The target is a Myb/SANT-like domain-containing protein from Tuberaceae.

Target sequence: MAKTKWTEAMVETMLRILYEQVLQGERAENGFKKKAWTAAKEGLRVIHNIDLEASQLKAKWSNLKKDYDTYTAIKNNSGFGWDNIQGVPTAPDSVWDAYLKAHPEAEKFCL

Starting minibinder: MSSFSIISLLGAFIEIAARDGLSPEERREYAEEARALLEILEEKDAPEDFVEIVRELIEIFESSS

Here is the predicted structure of the unmutated complex.
């Protein structure tokens, strides 16, 4: 399966639909029910004219969760300062070099 | 902060809100993070729909069951 290029607008659509499902009580113990994924798929088809499989939506969602986990790990690390206005970590290059050696996934947050 | 980072944080908060059984400590921690996200969204003039979602997530995390 080729990796789908997600636009910001497509991600926004998926998140809004999943959020609406949570508000309607369509919660599951470990995430979203099948109905929520079906709704998100239909919304992407109708609004953006793109026909994705539920597995592709779940994969994108998993990547979003990974980014959140990475962000949270940096925020909890005492070696970093934070720009609360920009919502980004700050550190000298030496701190980043050491951290990225152990945590290469954090590179997207290194400015 | 990039739009990608904001969308990723919002997605994670929505997923967390879909979970049952969060401890009071987890709820408090997520509410604190959601409030930080709200400040970022307001500073960046994010779409009102996203701002409203984060406000509702804060209520979910802070409400007693």
């Amino acid at each position: 399966m080729a990796k789908t290029k997600w636009t910001e607008a497509m991600v926004e659509t998926m998140l809004r639909i999943l959020y609406e499902q949570v508000l309607q009580g369509e919660r599951a113990e470990n995430g979203f029910k099948k109905k929520a994924w079906t709704a998100a798929k239909e919304g992407l088809r109708v609004i953006h004219n793109i026909d994705l499989e539920a597995s592709q939506l779940k994969a994108k969602w998993s990547n979003l969760k990974k980014d959140y986990d990475t962000y949270t790990a940096i925020k909890n690390n005492s070696g970093f300062g934070w720009d609360n206005i920009q919502g980004v970590p700050t550190a000298p290059d030496s701190v980043w070099d050491a951290y990225l050696k152990a945590h290469p996934e954090a590179e997207k947050f290194c400015l | 902060m990039s739009s990608f980072s904001i969308i990723s944080l919002l997605g994670a908060f929505i997923e967390i809100a879909a979970r049952d059984g969060l401890s009071p400590e987890e709820r408090r921690e997520y509410a604190e993070e959601a409030r930080a996200l709200l400040e970022i969204l307001e500073e960046k003039d994010a779409p009102e729909d996203f701002v409203e979602i984060v406000r509702e997530l804060i209520e979910i995390f802070e409400s007693s069951s």

All structures here are predicted, and every binding outcome is computed from them rather than measured.

## Mutant 1

A17M+E56P, when placed in the starting design, unfavorably shifts predicted binding. Beforehand, binder Ala17 grazes target Val22 and Arg27, while binder Glu56 hydrogen-bonds to target Tyr19. The mutant cannot be placed reliably, so its contacts are unknown. Proline may disrupt the binder's third helix, but neither mutation is tested alone.

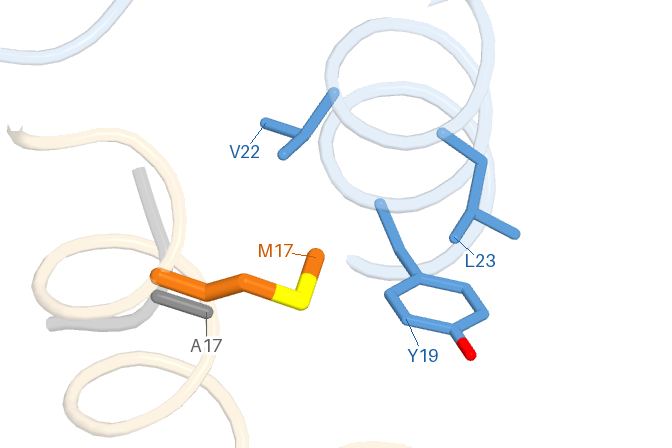
A17M near target Tyr19, Val22 and Leu23, with the old side chain gray, the new one orange and target residues blue. Throughout, dashed lines are the polar contacts of just the one model drawn; the text follows the consensus of the predictions, so the two can differ.

## Mutant 2

Carrying E15R+E33S, the binder is expected to attach less firmly. Binder Glu15 originally lies against target Phe32, Trp61 and Lys65, and binder Glu33 forms a salt bridge with target Lys75. No dependable complex emerges. Serine cannot keep that bridge, and arginine plausibly repels target Lys65.

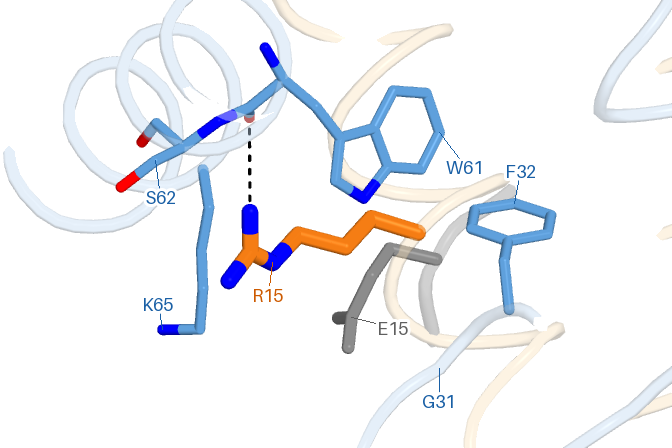
E15R beside target Phe32, Trp61 and Lys65.

## Mutant 3

With Y30G+E56S, the modelled interaction is essentially undisturbed. Binder Ser56 keeps glutamate's hydrogen bond and packing with target Tyr19, while binder Gly30 gives up only a faint contact with target Tyr68. Neither original side chain appears essential, but the starting design remains the running best.

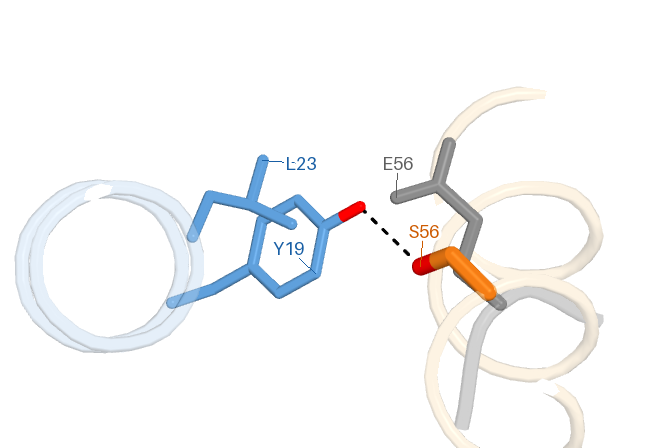
E56S beside target Tyr19 and Leu23.

## Mutant 4

After A17V+I40M+E43D, the binder is predicted to hold on about as tightly as the running best does. Binder Val17 stays marginal, Met40 adds target Gln86 to an existing contact with target Gly87, and binder Asp43 loses a light touch on target Ile85. Elsewhere, binder Ala18 trades target Phe32 for Val22. Gains and losses may cancel, and nothing is kept.

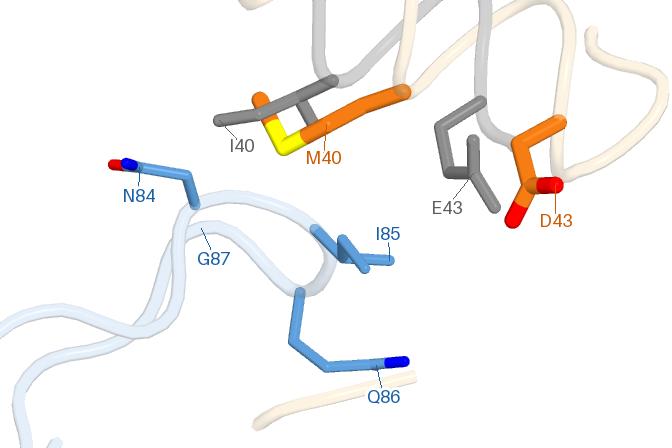
I40M+E43D near target Ile85, Gln86 and Gly87.

## Mutant 5

The computed effect of I7R+G11A is strongly favorable for binding. Binder Ile7 rests on target Glu8 and Val11, whereas arginine there forms salt bridges with target Glu8 and Glu12 and lies against Leu15. Binder Gly11 hardly reaches the target, but alanine's methyl group settles on target Trp61 and Leu64. Binder Glu15 also gains a salt bridge with target Lys65.

Charge pairing, a filled hydrophobic gap and alanine's greater helix preference could all contribute. Both mutations enter the running best.

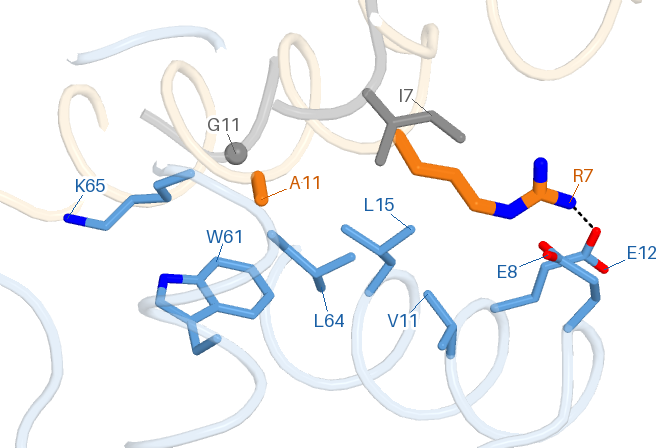
I7R+G11A among target Glu8, Glu12, Leu15, Trp61 and Leu64.

## Mutant 6

Predicted binding with R19M+E43Y holds. Two glancing contacts become closer: binder Met19 meets target Asn30, and binder Tyr43 meets target Ile85. Extra packing at these spots seems to add little, and neither mutation is retained.

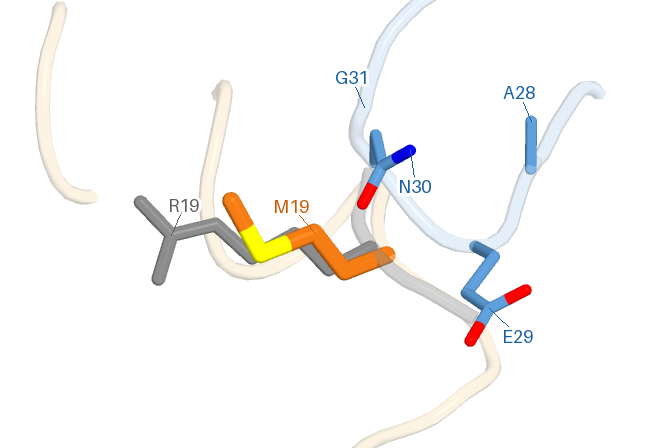
R19M beside target Ala28, Glu29, Asn30 and Gly31.

## Mutant 7

A12F+A17R, when placed in the running best, shifts predicted binding sharply for the worse. Binder Phe12 touches target Tyr68 as alanine does, but binder Arg17 loses the backbone hydrogen bond to target Arg27. Binder Phe13 and Ile14 leave target Tyr68 and Leu18, respectively, suggesting that the added bulk displaces the binder's first helix.

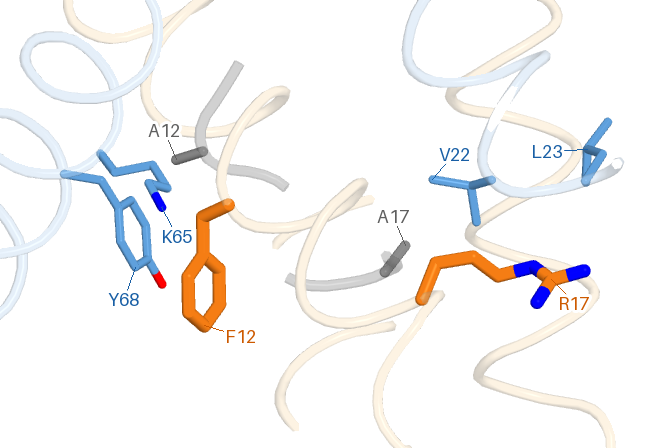
A12F+A17R near target Val22, Leu23, Lys65 and Tyr68.

## Mutant 8

Carrying S3T+A18M, the binder is expected to attach far less firmly. Binder position 3 moves from target Lys108 to Glu8. Binder Met18 reaches target Val22 and Arg27 but forfeits alanine's backbone hydrogen bond with target Ala28, while binder Ile14 loses target Leu18 and Phe32. Methionine may win its contacts at its neighbors' expense.

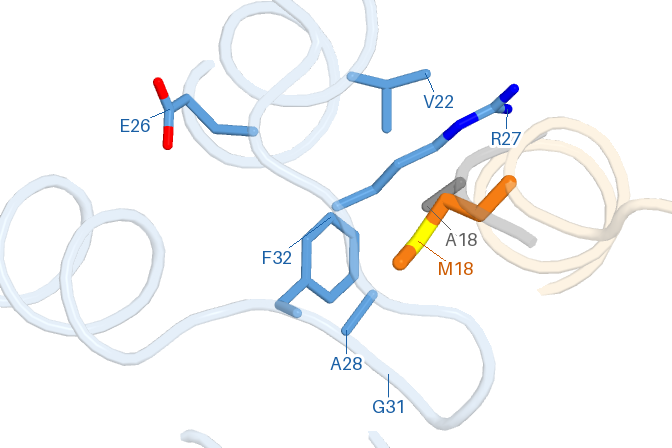
A18M among target Val22, Arg27, Ala28 and Phe32.

## Mutant 9

Due to R7N+A11Y+D49Y, the modelled interaction is severely undermined. The mutations remove the charges pairing binder Arg7 with target Glu8 and Glu12, and binder Asp49 with target Arg16. Tyrosine is also probably too large for alanine's place against target Trp61 and Leu64. Without a trustworthy placement of the mutant, these explanations remain tentative.

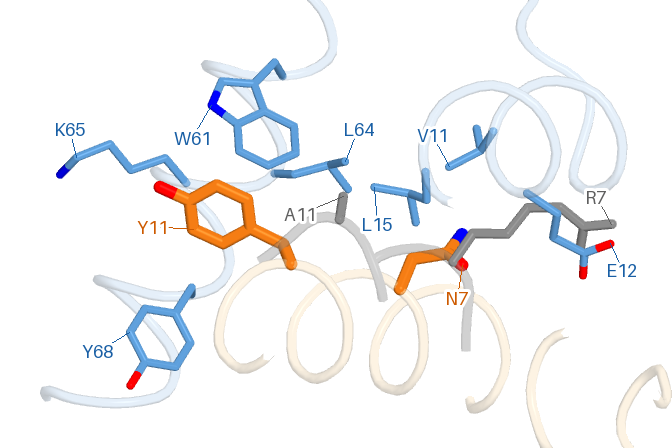
R7N+A11Y near target Glu12, Leu15, Trp61 and Leu64.

## Mutant 10

After F4H+A11K+E56I, the binder is predicted to hold on much more loosely than the running best does. Beforehand, binder Phe4 contacts target Asp67, Tyr71 and Phe109, and binder Glu56 hydrogen-bonds to target Tyr19, which isoleucine's side chain cannot do. The new arrangement is uncertain, but lysine would bring bulk and charge against hydrophobic target Trp61 and Leu64.

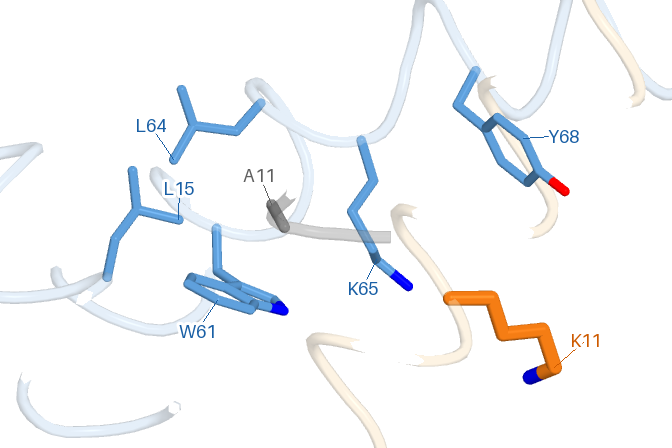
A11K laid onto the earlier design's pose, near target Leu15, Trp61, Leu64 and Lys65.

## Mutant 11

The computed effect of L9A+D20E is favorable for binding. Binder Ala9 still touches target Tyr68, so leucine's length seems unnecessary. Binder Glu20 keeps the backbone hydrogen bond with target Ala28 while its packing shifts from target Arg27 toward Glu29. Binder Ser3 gains a hydrogen bond to target Gly87, and binder Glu33 loses one to target Tyr68. These exchanges do not clearly explain the gain. Both mutations are carried forward.

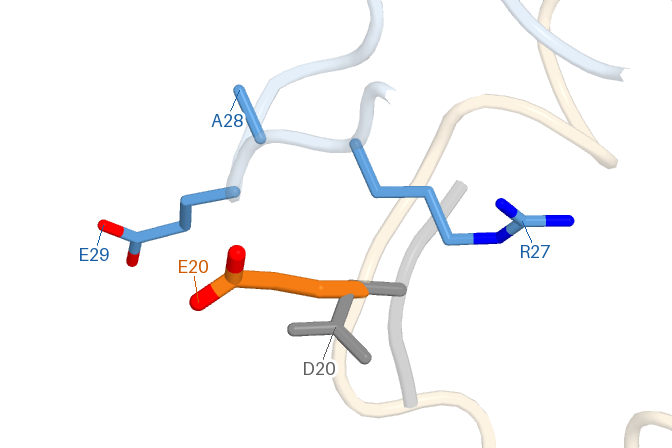
D20E beside target Arg27, Ala28 and Glu29.

## Mutant 12

Predicted binding with S5Q+A12T+E15D improves. Binder Gln5 reaches target Tyr71, where serine has no lasting contact, and binder Thr12 stays on target Tyr68. The shorter binder Asp15 lets go of target Phe32 but preserves the hydrogen bond to target Trp61 and the salt bridge with Lys65. Binder Met1 and Ser8 also pick up target Tyr71 and Tyr68, respectively, as binder Phe4 leaves both. Repacking around these tyrosines may account for the benefit, and all three mutations join the running best.

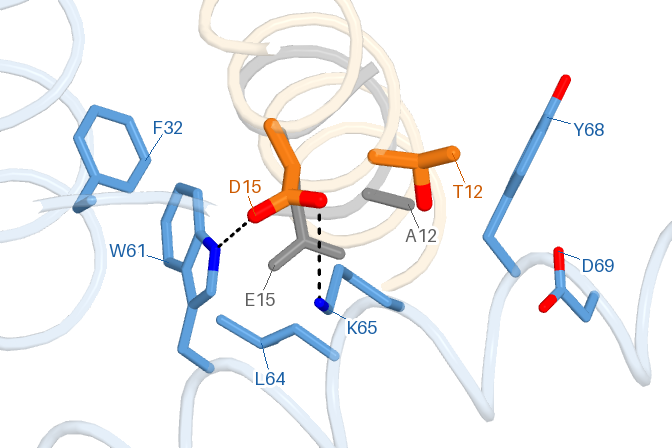
A12T+E15D near target Phe32, Trp61, Lys65 and Tyr68.

## Mutant 13

L10E+A17V, when placed in the running best, shifts predicted binding very unfavorably. Binder Glu10 puts a charge against target Leu15, previously matched by leucine, and binder Val17 loses the backbone hydrogen bond to target Arg27. Binder Ile14 also leaves target Leu18 and Phe32. Since A17V is tolerated in mutant 4, glutamate is the likelier cause, although the backgrounds differ.

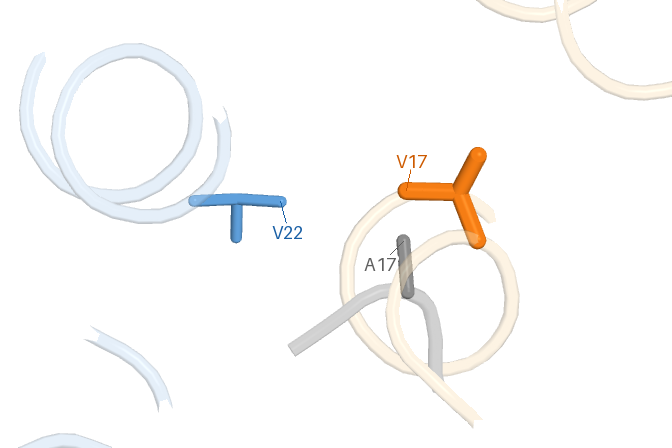
A17V beside target Val22.

## Mutant 14

Carrying S3R+A11I+I14L, the binder is expected to attach much less firmly. Binder Arg3 loses serine's hydrogen bond to target Glu8. Binder Ile11 adds contacts with target Leu15 and Lys65, while binder Leu14 gains target Val22 but misses Leu18 and Phe32. Both remain hydrophobic, which suggests that size and shape matter on this surface.

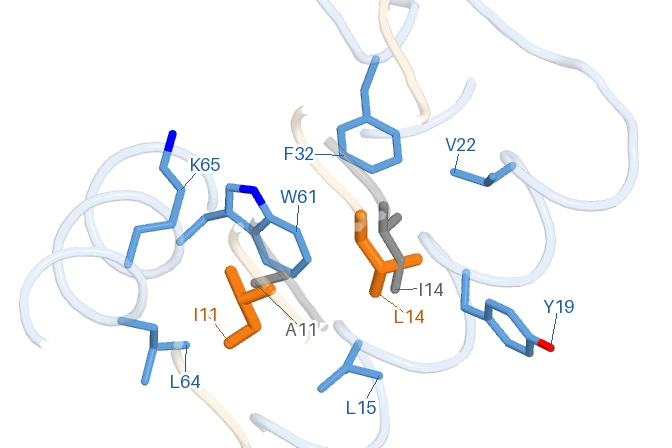
A11I+I14L among target Leu15, Tyr19, Phe32, Trp61 and Leu64.

## Mutant 15

Due to F4L+A11R+E20K, the modelled interaction is greatly undermined. Binder Leu4 keeps target Asp67 and adds Lys108 and Phe109, but binder Lys20 loses its hold on target Arg27 and Ala28. Binder Arg11 touches more residues than alanine and hydrogen-bonds to the backbone of target Trp61, yet binder Ile14 comes off target Leu18 and Phe32. The long arginine may wedge the surfaces apart.

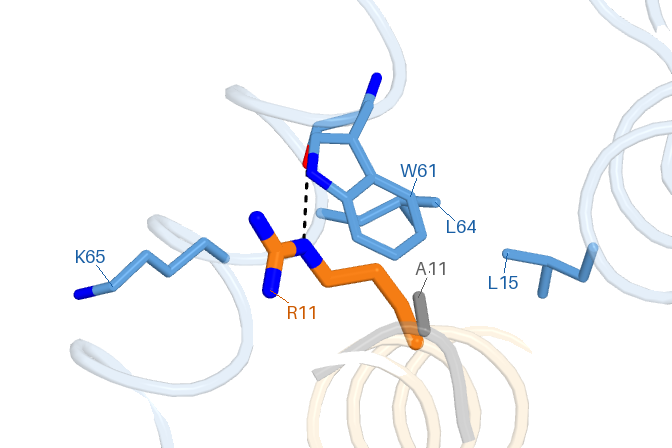
A11R among target Leu15, Trp61, Leu64 and Lys65.

## Mutant 16

After I14Y+R19M, the binder is predicted to hold on far more loosely than the running best does. Binder Tyr14 retains isoleucine's partners except target Leu18, while binder Met19 only skims the target loop around Ala28. Binder Leu10 loses target Leu15, and binder Asp49 loses its salt bridge with target Arg16. R19M is tolerated in mutant 6, so suspicion falls on the bulky tyrosine.

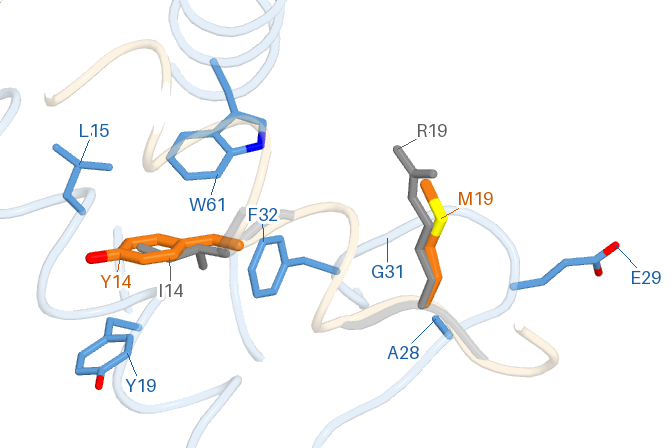
I14Y+R19M near target Leu15, Tyr19, Ala28, Phe32 and Trp61.

## Mutant 17

The computed effect of F4Y+A9M+A17V is unfavorable for binding. Binder Tyr4 adds a hydrogen bond to target Asp67, and binder Met9 stays on target Tyr68, but binder Val17 again loses the backbone bond to target Arg27. Binder Phe13 and Ile14 leave target Tyr68 and Leu18, respectively. New polar contacts apparently fail to repay these losses, and the running best stands.

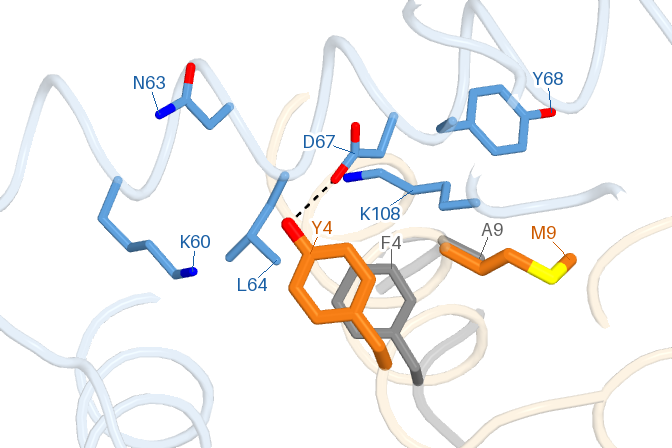
F4Y+A9M near target Leu64, Asp67 and Tyr68.

## What the target wants

The best design is mutant 12, which carries S5Q+I7R+L9A+G11A+A12T+E15D+D20E. Its interface is modelled with confidence, and its predicted binding is far better than the starting design's.

Final sequence: MSSFQIRSALATFIDIAAREGLSPEERREYAEEARALLEILEEKDAPEDFVEIVRELIEIFESSS

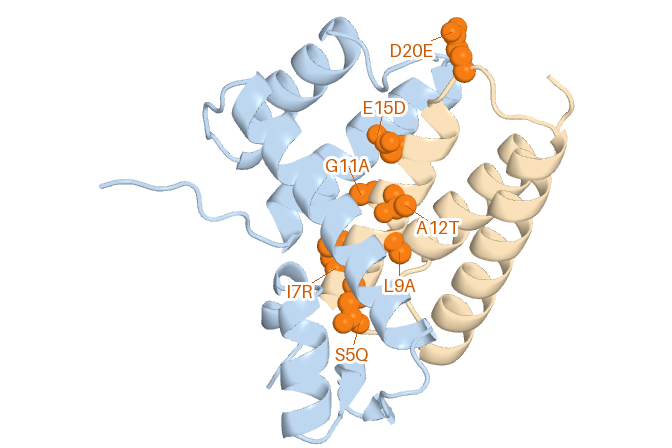
The final complex, with the target pale blue, the binder pale orange and side chains that differ from the start as orange spheres.

The predictions favor an interface carried by the binder's first helix, although mutations always come in groups, so individual preferences are inferred. At its center, binder Ala11 fits against target Trp61 and Leu64, and every mutant with a larger residue there fares much worse. Binder Leu10 covers target Leu15, and binder Ile14 spans target Leu15, Leu18, Tyr19, Phe32 and Trp61. The contact with target Leu18 disappears in every losing mutant that can be reliably placed.

Around this core, the predictions favor complementary charges: binder Arg7 for target Glu8 and Glu12, an acid at binder position 15 for target Lys65, and binder Asp49 for target Arg16. Small residues at binder positions 9 and 12 suit target Tyr68, and binder Gln5 reaches target Tyr71. Alanines at binder positions 17 and 18, with an acid at 20, accompany backbone hydrogen bonds to target Arg27 and Ala28.

The models argue against bulk at binder positions 11, 12, 17 and 18, replacing Ile14, a charge at 10, and positive charges at 15 or 20. An added contact seems worth little when it disturbs the packing of the core.